Interviewer: The target is an HPt domain-containing protein from Duganella violaceicalia.

Target sequence: MQQSRAALLDLEELQDIYDDGALRVLLVQVRQHLTTDAASMHTEAASGAFADCTTTIHRLKSMLMFLSGERLRADFEDVEAALLNAPSAIATTLLRLQQQLDRFDAELAEALARLP

Starting minibinder: KIEIENVMDDAREFNRDSLKGIKLDTLTLDELQLALILVIIAIKKIERLSKTQGHHEEAARVVKASEVVKEKLEEAIVKKKAELAQ

Predicted complex (target, then binder):
Amino acid sequence: MQQSRAALLDLEELQDIYDDGALRVLLVQVRQHLTTDAASMHTEAASGAFADCTTTIHRLKSMLMFLSGERLRADFEDVEAALLNAPSAIATTLLRLQQQLDRFDAELAEALARLP
Amino acid sequence: KIEIENVMDDAREFNRDSLKGIKLDTLTLDELQLALILVIIAIKKIERLSKTQGHHEEAARVVKASEVVKEKLEEAIVKKKAELAQ
């Protein structure tokens, strides 16, 4: 219940907008895109395809900034800065982002499990 | 920057990307529907944050721009559904 445990997903806001059926579809789609793009960002960075990685990060950021509060912004900004200035140092920054994406995905899974 | 300013920046970027007309024609129905969901969420979030964080005139302008994008996405969805139904 401390600040470090505040939810990344603003589920209450989504529930105000969407009924359970629409919310299930939304959450499944977000998980699918999240899984795909997270895998791509690691592959692209490891192979030195940093322009592709930048595109993948932009796509993830565009999706997640509206679904979460400010809790993910710093991690995305760190990756964007690393891609621009020091791509060889990106692995640690991607790991930190991945840990946050895993937490976000766990919240998506929990929300899905609670839907009828 | 405070949260409303960041969210307005994110929405402006989303809107610019969406208004590249040829891009909408290349999206699948699922991708269009996700984009519509996201712009609706952005509008609601900007409206909520403006109530406590200010920027009322700027937020209204961004919301109005996002409503245009929402309408274009709705039109693209109708068109895509018609194409799939032949």

Designer: Every structure here, and every gain, loss or tie, is computed rather than measured.

Interviewer: How does I41L, in the binder's second helix, fare?

Designer: It ranks lower. Ile41 rests against the target's Leu14, Tyr18 and Phe66. Leucine keeps Leu14 and Phe66 and reaches Glu13 and Leu67, but loses Tyr18. The two side chains are the same size, so this hydrophobic patch probably cares where the branch falls.

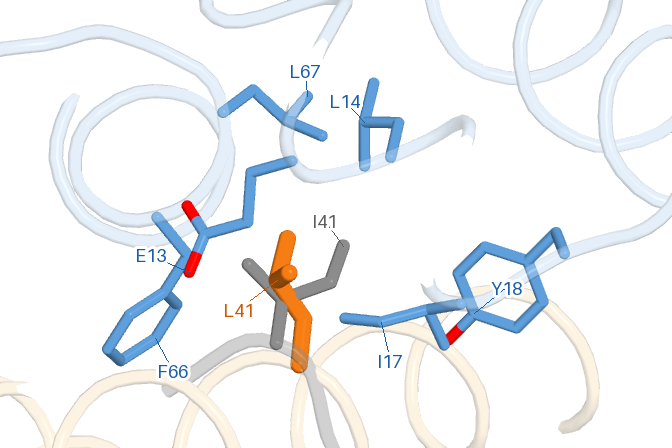
I41L near the target's Leu14, Tyr18 and Phe66, with the old side chain gray, the new one orange and target residues blue. Throughout, dashed lines are the polar contacts of just the one model drawn; a bond that most other predictions lack is treated as absent in the text.

Interviewer: What about D30S, earlier in that helix?

Designer: The modelled interface improves, making this mutant the incumbent. Asp30 only grazes the target's Gln29, whereas the small serine hydrogen-bonds to its His33. The binder's Glu31 also meets His33, and its Leu34 reaches the target's Met63. Those gains seem to outweigh a lost backbone hydrogen bond between binder Ile37 and target Tyr18.

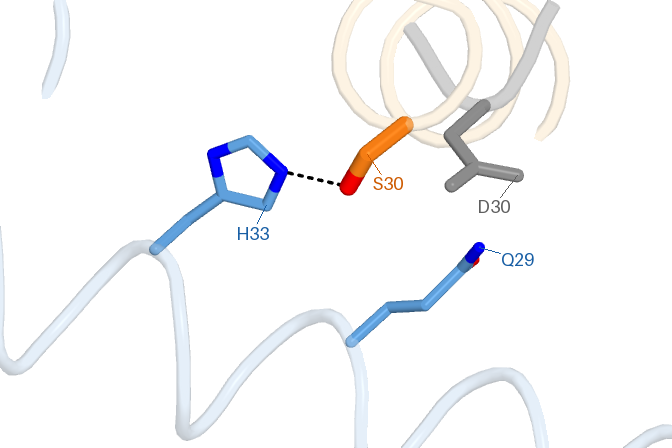
D30S beside the target's Gln29 and His33.

Interviewer: And V7T, in the first helix?

Designer: It ties, so valine stays. Val7 brushes the target's Phe66 and Glu70, and threonine just Phe66. Binder Ile37 regains its backbone bond, while binder Lys45 loses a salt bridge to target Glu13 and a hydrogen bond to Phe66's backbone, with no net effect.

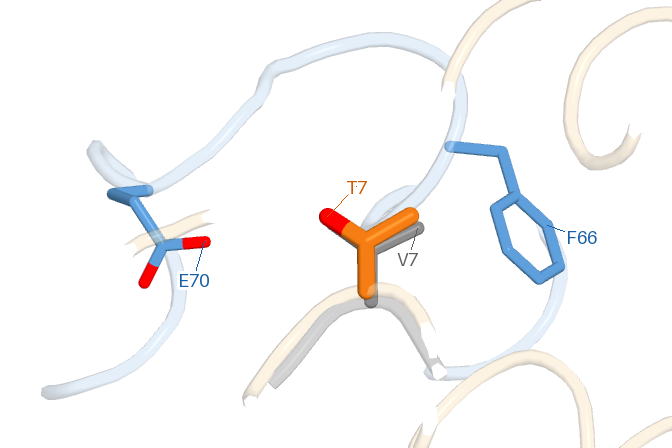
V7T with the target's Phe66 and Glu70.

Interviewer: What does A11E do, a turn further along?

Designer: It scores far below the incumbent. Both side chains touch the target's Phe66, but glutamate brings bulk and charge to a nonpolar ring, where it is probably costly to shed water. Binder Asn6 also loses target Arg73, and Lys45 loses its salt bridge.

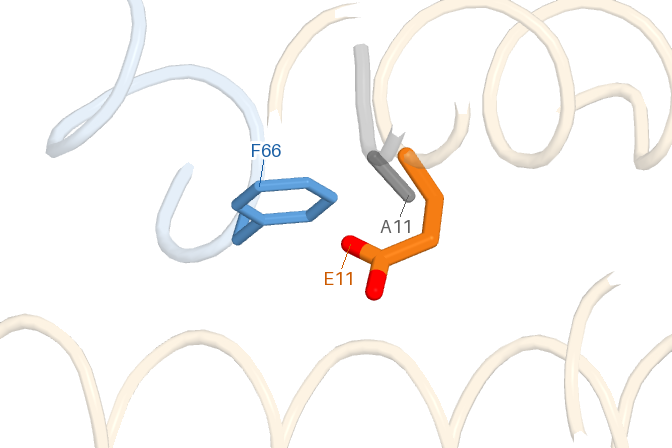
The binder's A11E next to the target's Phe66.

Interviewer: Suppose the second helix carries K45Y.

Designer: The modelled interface deteriorates sharply. Lys45 lies along the target's Glu13, pairs with its charge and hydrogen-bonds to Phe66's backbone. Tyrosine touches the target's Glu13 and Ile17 but makes neither polar link. Other contacts rearrange, with binder Ile41 leaving Phe66. A neutral ring appears a poor substitute for a flexible, positive side chain.

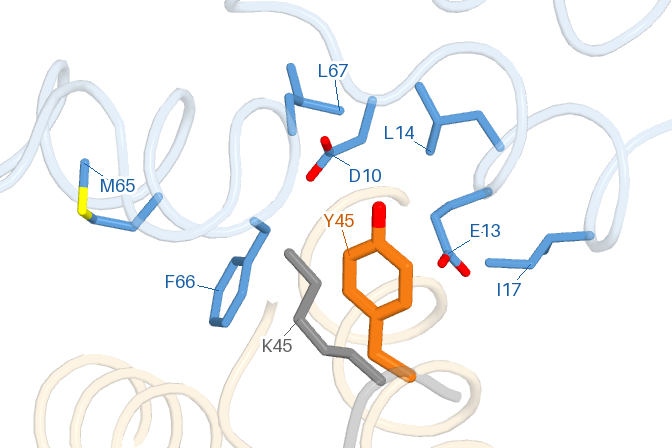
K45Y among the target's Asp10, Glu13, Ile17 and Phe66.

Interviewer: How about D17E, in the first helix?

Designer: The ranking hardly moves, and aspartate is retained. Asp17 hydrogen-bonds to the target's His58, while the longer glutamate finds no lasting partner. That bond looks dispensable.

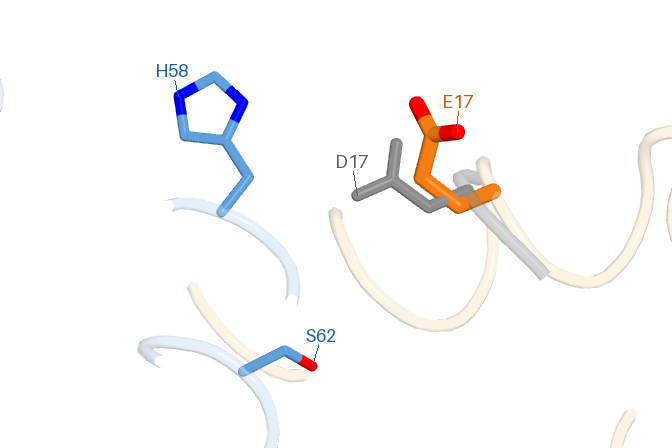
D17E with the target's His58 and Ser62.

Interviewer: Where does E31M, next to the binder's Ser30, land?

Designer: Below the incumbent. Glutamate and methionine both lean on the target's His33, and binder Ile37 even recovers its backbone bond, so the contacts don't explain the drop. An acidic side chain may simply suit the histidine better.

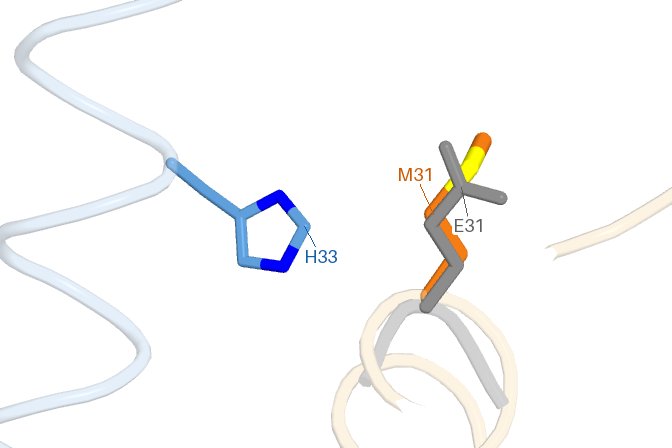
E31M alongside the target's His33.

Interviewer: Back at binder position 45, what happens with K45H?

Designer: It ranks far lower. The predicted pose is too uncertain to assign histidine any contacts. Like tyrosine, it is a mostly uncharged ring, so I infer that lysine's charge, flexible reach or both matter. The salt bridge alone may not be the answer, since V7T loses it without penalty.

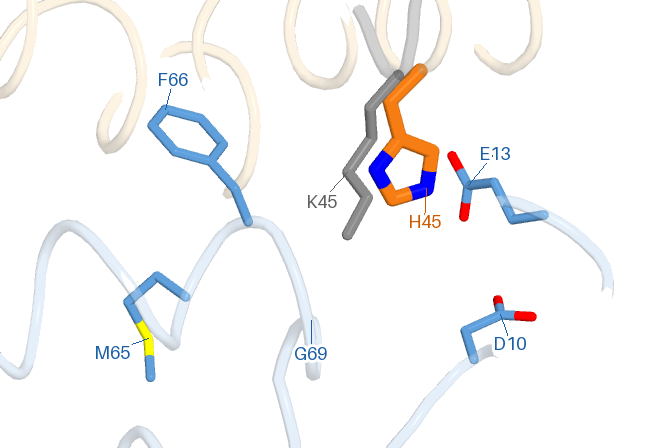
K45H near the target's Asp10, Glu13 and Phe66.

Interviewer: And I37Q, in the middle of the second helix?

Designer: This mutant scores above the incumbent and replaces it. Ile37 contacts the target's Leu26. Glutamine keeps that contact, lies against the target's Tyr18 and hydrogen-bonds to it. A longer, unbranched side chain plausibly bridges the two more easily.

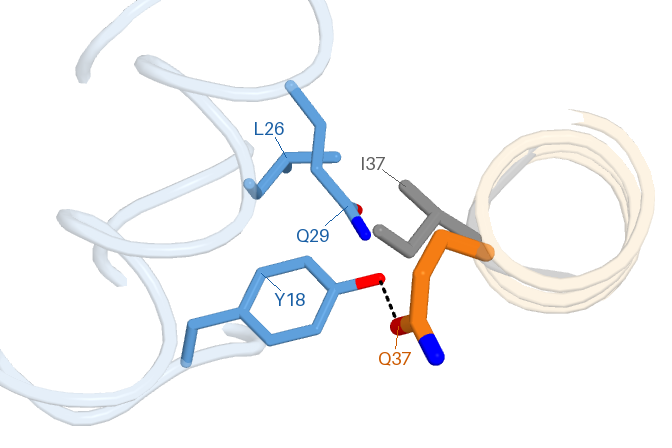
I37Q with the target's Tyr18, Leu26 and Gln29.

Interviewer: With that in place, how does I41F do?

Designer: It falls far below the incumbent. Phenylalanine keeps isoleucine's partners on the target, Leu14, Tyr18 and Phe66, and adds Ile17 and Leu67. But binder Gln37 loses its hold on both Tyr18 and Leu26, perhaps crowded out by the ring. As with leucine, hydrophobicity seems insufficient without the matching shape.

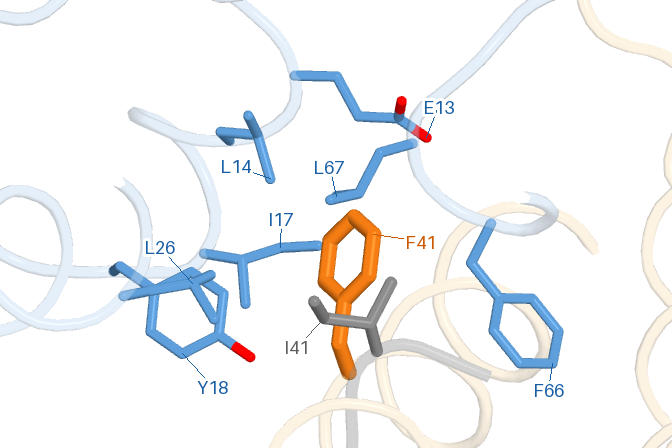
I41F amid the target's Leu14, Ile17, Tyr18, Phe66 and Leu67.

Interviewer: What does V7Y bring to the first helix?

Designer: No real difference, so Val7 remains. Tyrosine turns valine's glancing touch into fuller contact with the target's Phe66 and Glu70, and binder Glu3 also meets Glu70. Given the tie with threonine too, this looks like a tolerant edge position.

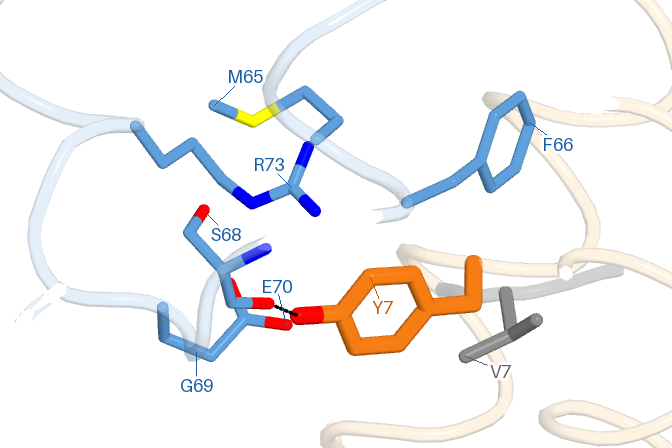
V7Y near the target's Phe66, Glu70 and Arg73.

Interviewer: Take Q33F, in the second helix.

Designer: It ranks level with the incumbent and isn't kept. Gln33 skims the target's Gln29, while phenylalanine covers both that residue and Val25. Binder Ser30 gains a hydrogen bond to Gln29, and binder Leu38 reaches target Phe66, but the extra contact brings no predicted benefit.

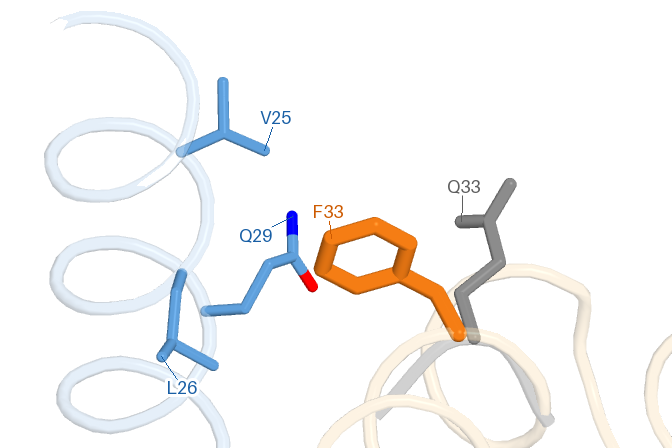
Q33F by the target's Val25, Leu26 and Gln29.

Interviewer: What if the binder's glutamine is swapped through Q37M?

Designer: The two score alike, and Gln37 stays. Methionine still spans the target's Tyr18 and Leu26, adds Ala22 and hydrogen-bonds to Tyr18 through the backbone. Elsewhere, binder Ser30 and Leu34 lose His33 and Met63, respectively. The tie suggests that a long, unbranched shape matters more than glutamine's amide.

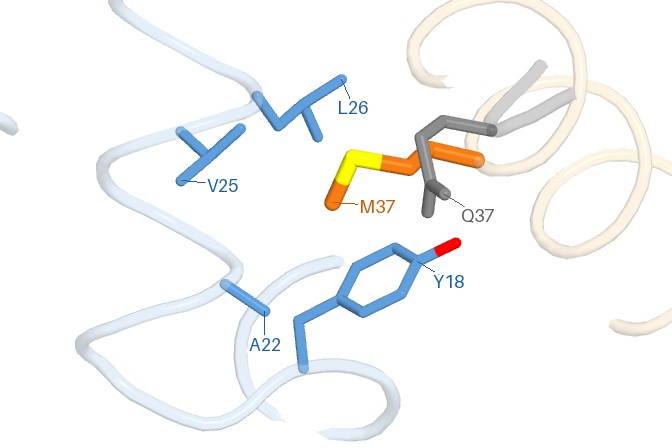
Q37M with the target's Tyr18, Ala22 and Leu26.

Interviewer: How does E13D, in the binder's first helix, compare?

Designer: It comes out even, leaving the incumbent in place. The binder's Glu13 touches and hydrogen-bonds to the target's His58, and the shorter aspartate makes no consistent contact. As with D17E, giving up a link to His58 costs little.

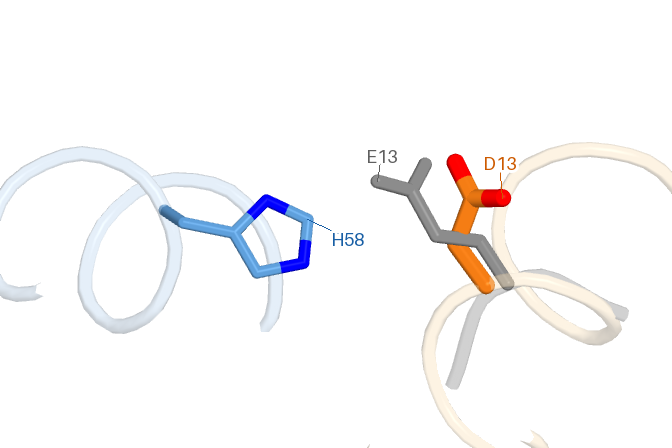
The binder's E13D and the target's His58.

Interviewer: And I2S, in the loop at the binder's start?

Designer: The result is neutral, and Ile2 is kept. Neither side chain holds a contact with the target, which probably explains it. Binder Glu3 sits close to the similarly charged target Glu70, without evident cost.

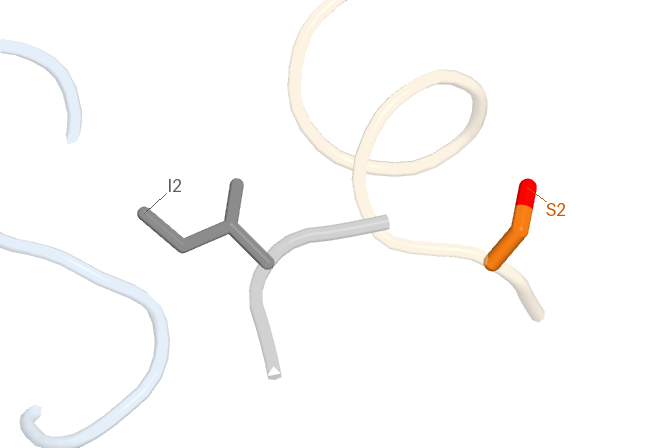
I2S, with the old binder laid onto the new pose and no target residue near enough to draw.

Interviewer: What comes of K44A, in the second helix?

Designer: Another tie, so lysine stays. Alanine touches the target's Ile17 just as lysine does, suggesting that the base of the side chain supplies the contact. Binder Glu3 again approaches target Glu70.

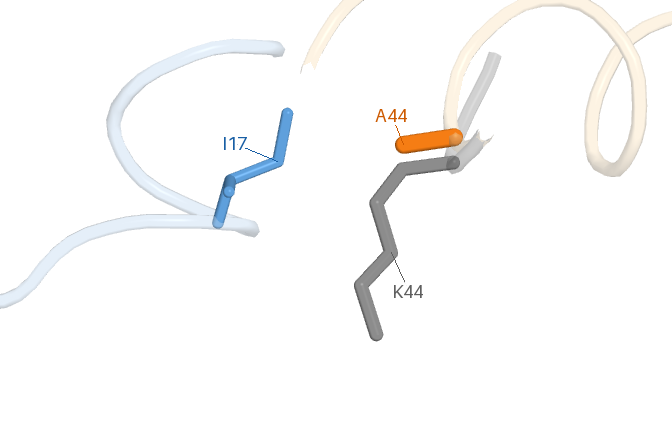
K44A against the target's Ile17.

Interviewer: And K44N at the same spot?

Designer: It also matches the incumbent without displacing it. Asparagine preserves the contact with the target's Ile17. Neither length nor charge seems important here, in contrast to the binder's neighboring Lys45.

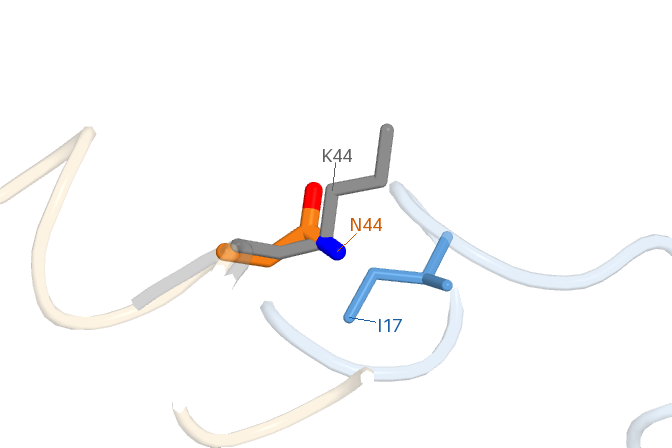
K44N beside the target's Ile17.

Interviewer: How does F14L, in the binder's first helix, turn out?

Designer: It ranks higher and becomes the incumbent. Phenylalanine and leucine both sit against the target's Phe66. Binder Glu3 moves up to target Glu70, but it does that in tied mutants too, so the contacts leave the gain unexplained. The smaller leucine may fit the ring more comfortably.

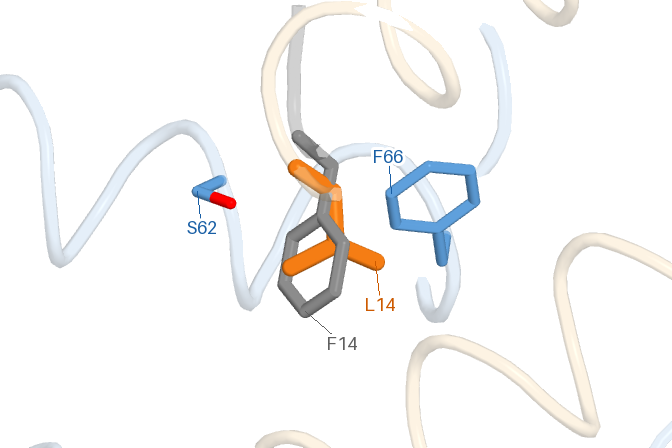
F14L near the target's Ser62 and Phe66.

Interviewer: Which design is best overall?

Designer: The one carrying D30S, I37Q and F14L. It ranks far above the start, and its interface is predicted with confidence.

Final sequence: KIEIENVMDDARELNRDSLKGIKLDTLTLSELQLALQLVIIAIKKIERLSKTQGHHEEAARVVKASEVVKEKLEEAIVKKKAELAQ

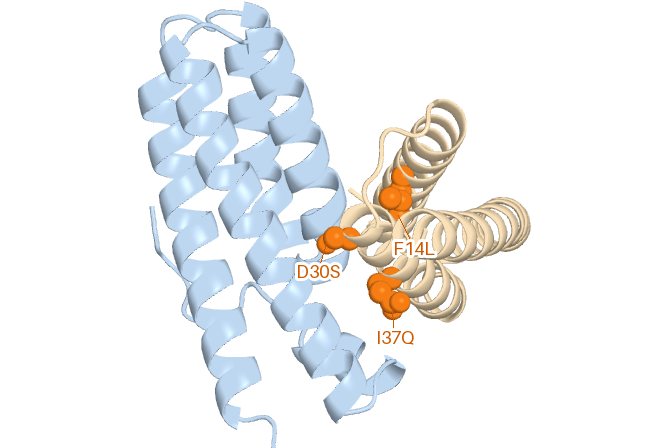
The whole final complex, with the target pale blue, the binder pale orange and side chains that differ from the start as orange spheres.

Interviewer: So what does this target want from a binder?

Designer: The predictions favor closely fitted nonpolar side chains around the target's Phe66: alanine at binder position 11, leucine at 14 and isoleucine at 41, which also meets the target's Leu14 and Tyr18. The binder's Ala42, Leu34 and Leu38 extend that surface across Phe66 and Met63, though no mutant tests them.

Around this core, they favor Lys45 facing the target's acidic Asp10 and Glu13, a long, unbranched glutamine or methionine at 37 spanning Tyr18 and Leu26, and Ser30 and Glu31 beside the target's His33.

They argue against glutamate at binder position 11, rings at 45, leucine or phenylalanine at 41 and methionine at 31. Positions 2, 7, 13, 17, 33 and 44 tolerate the changes tried, and added contact at the edges, as at 7 and 33, is not enough to lift the ranking.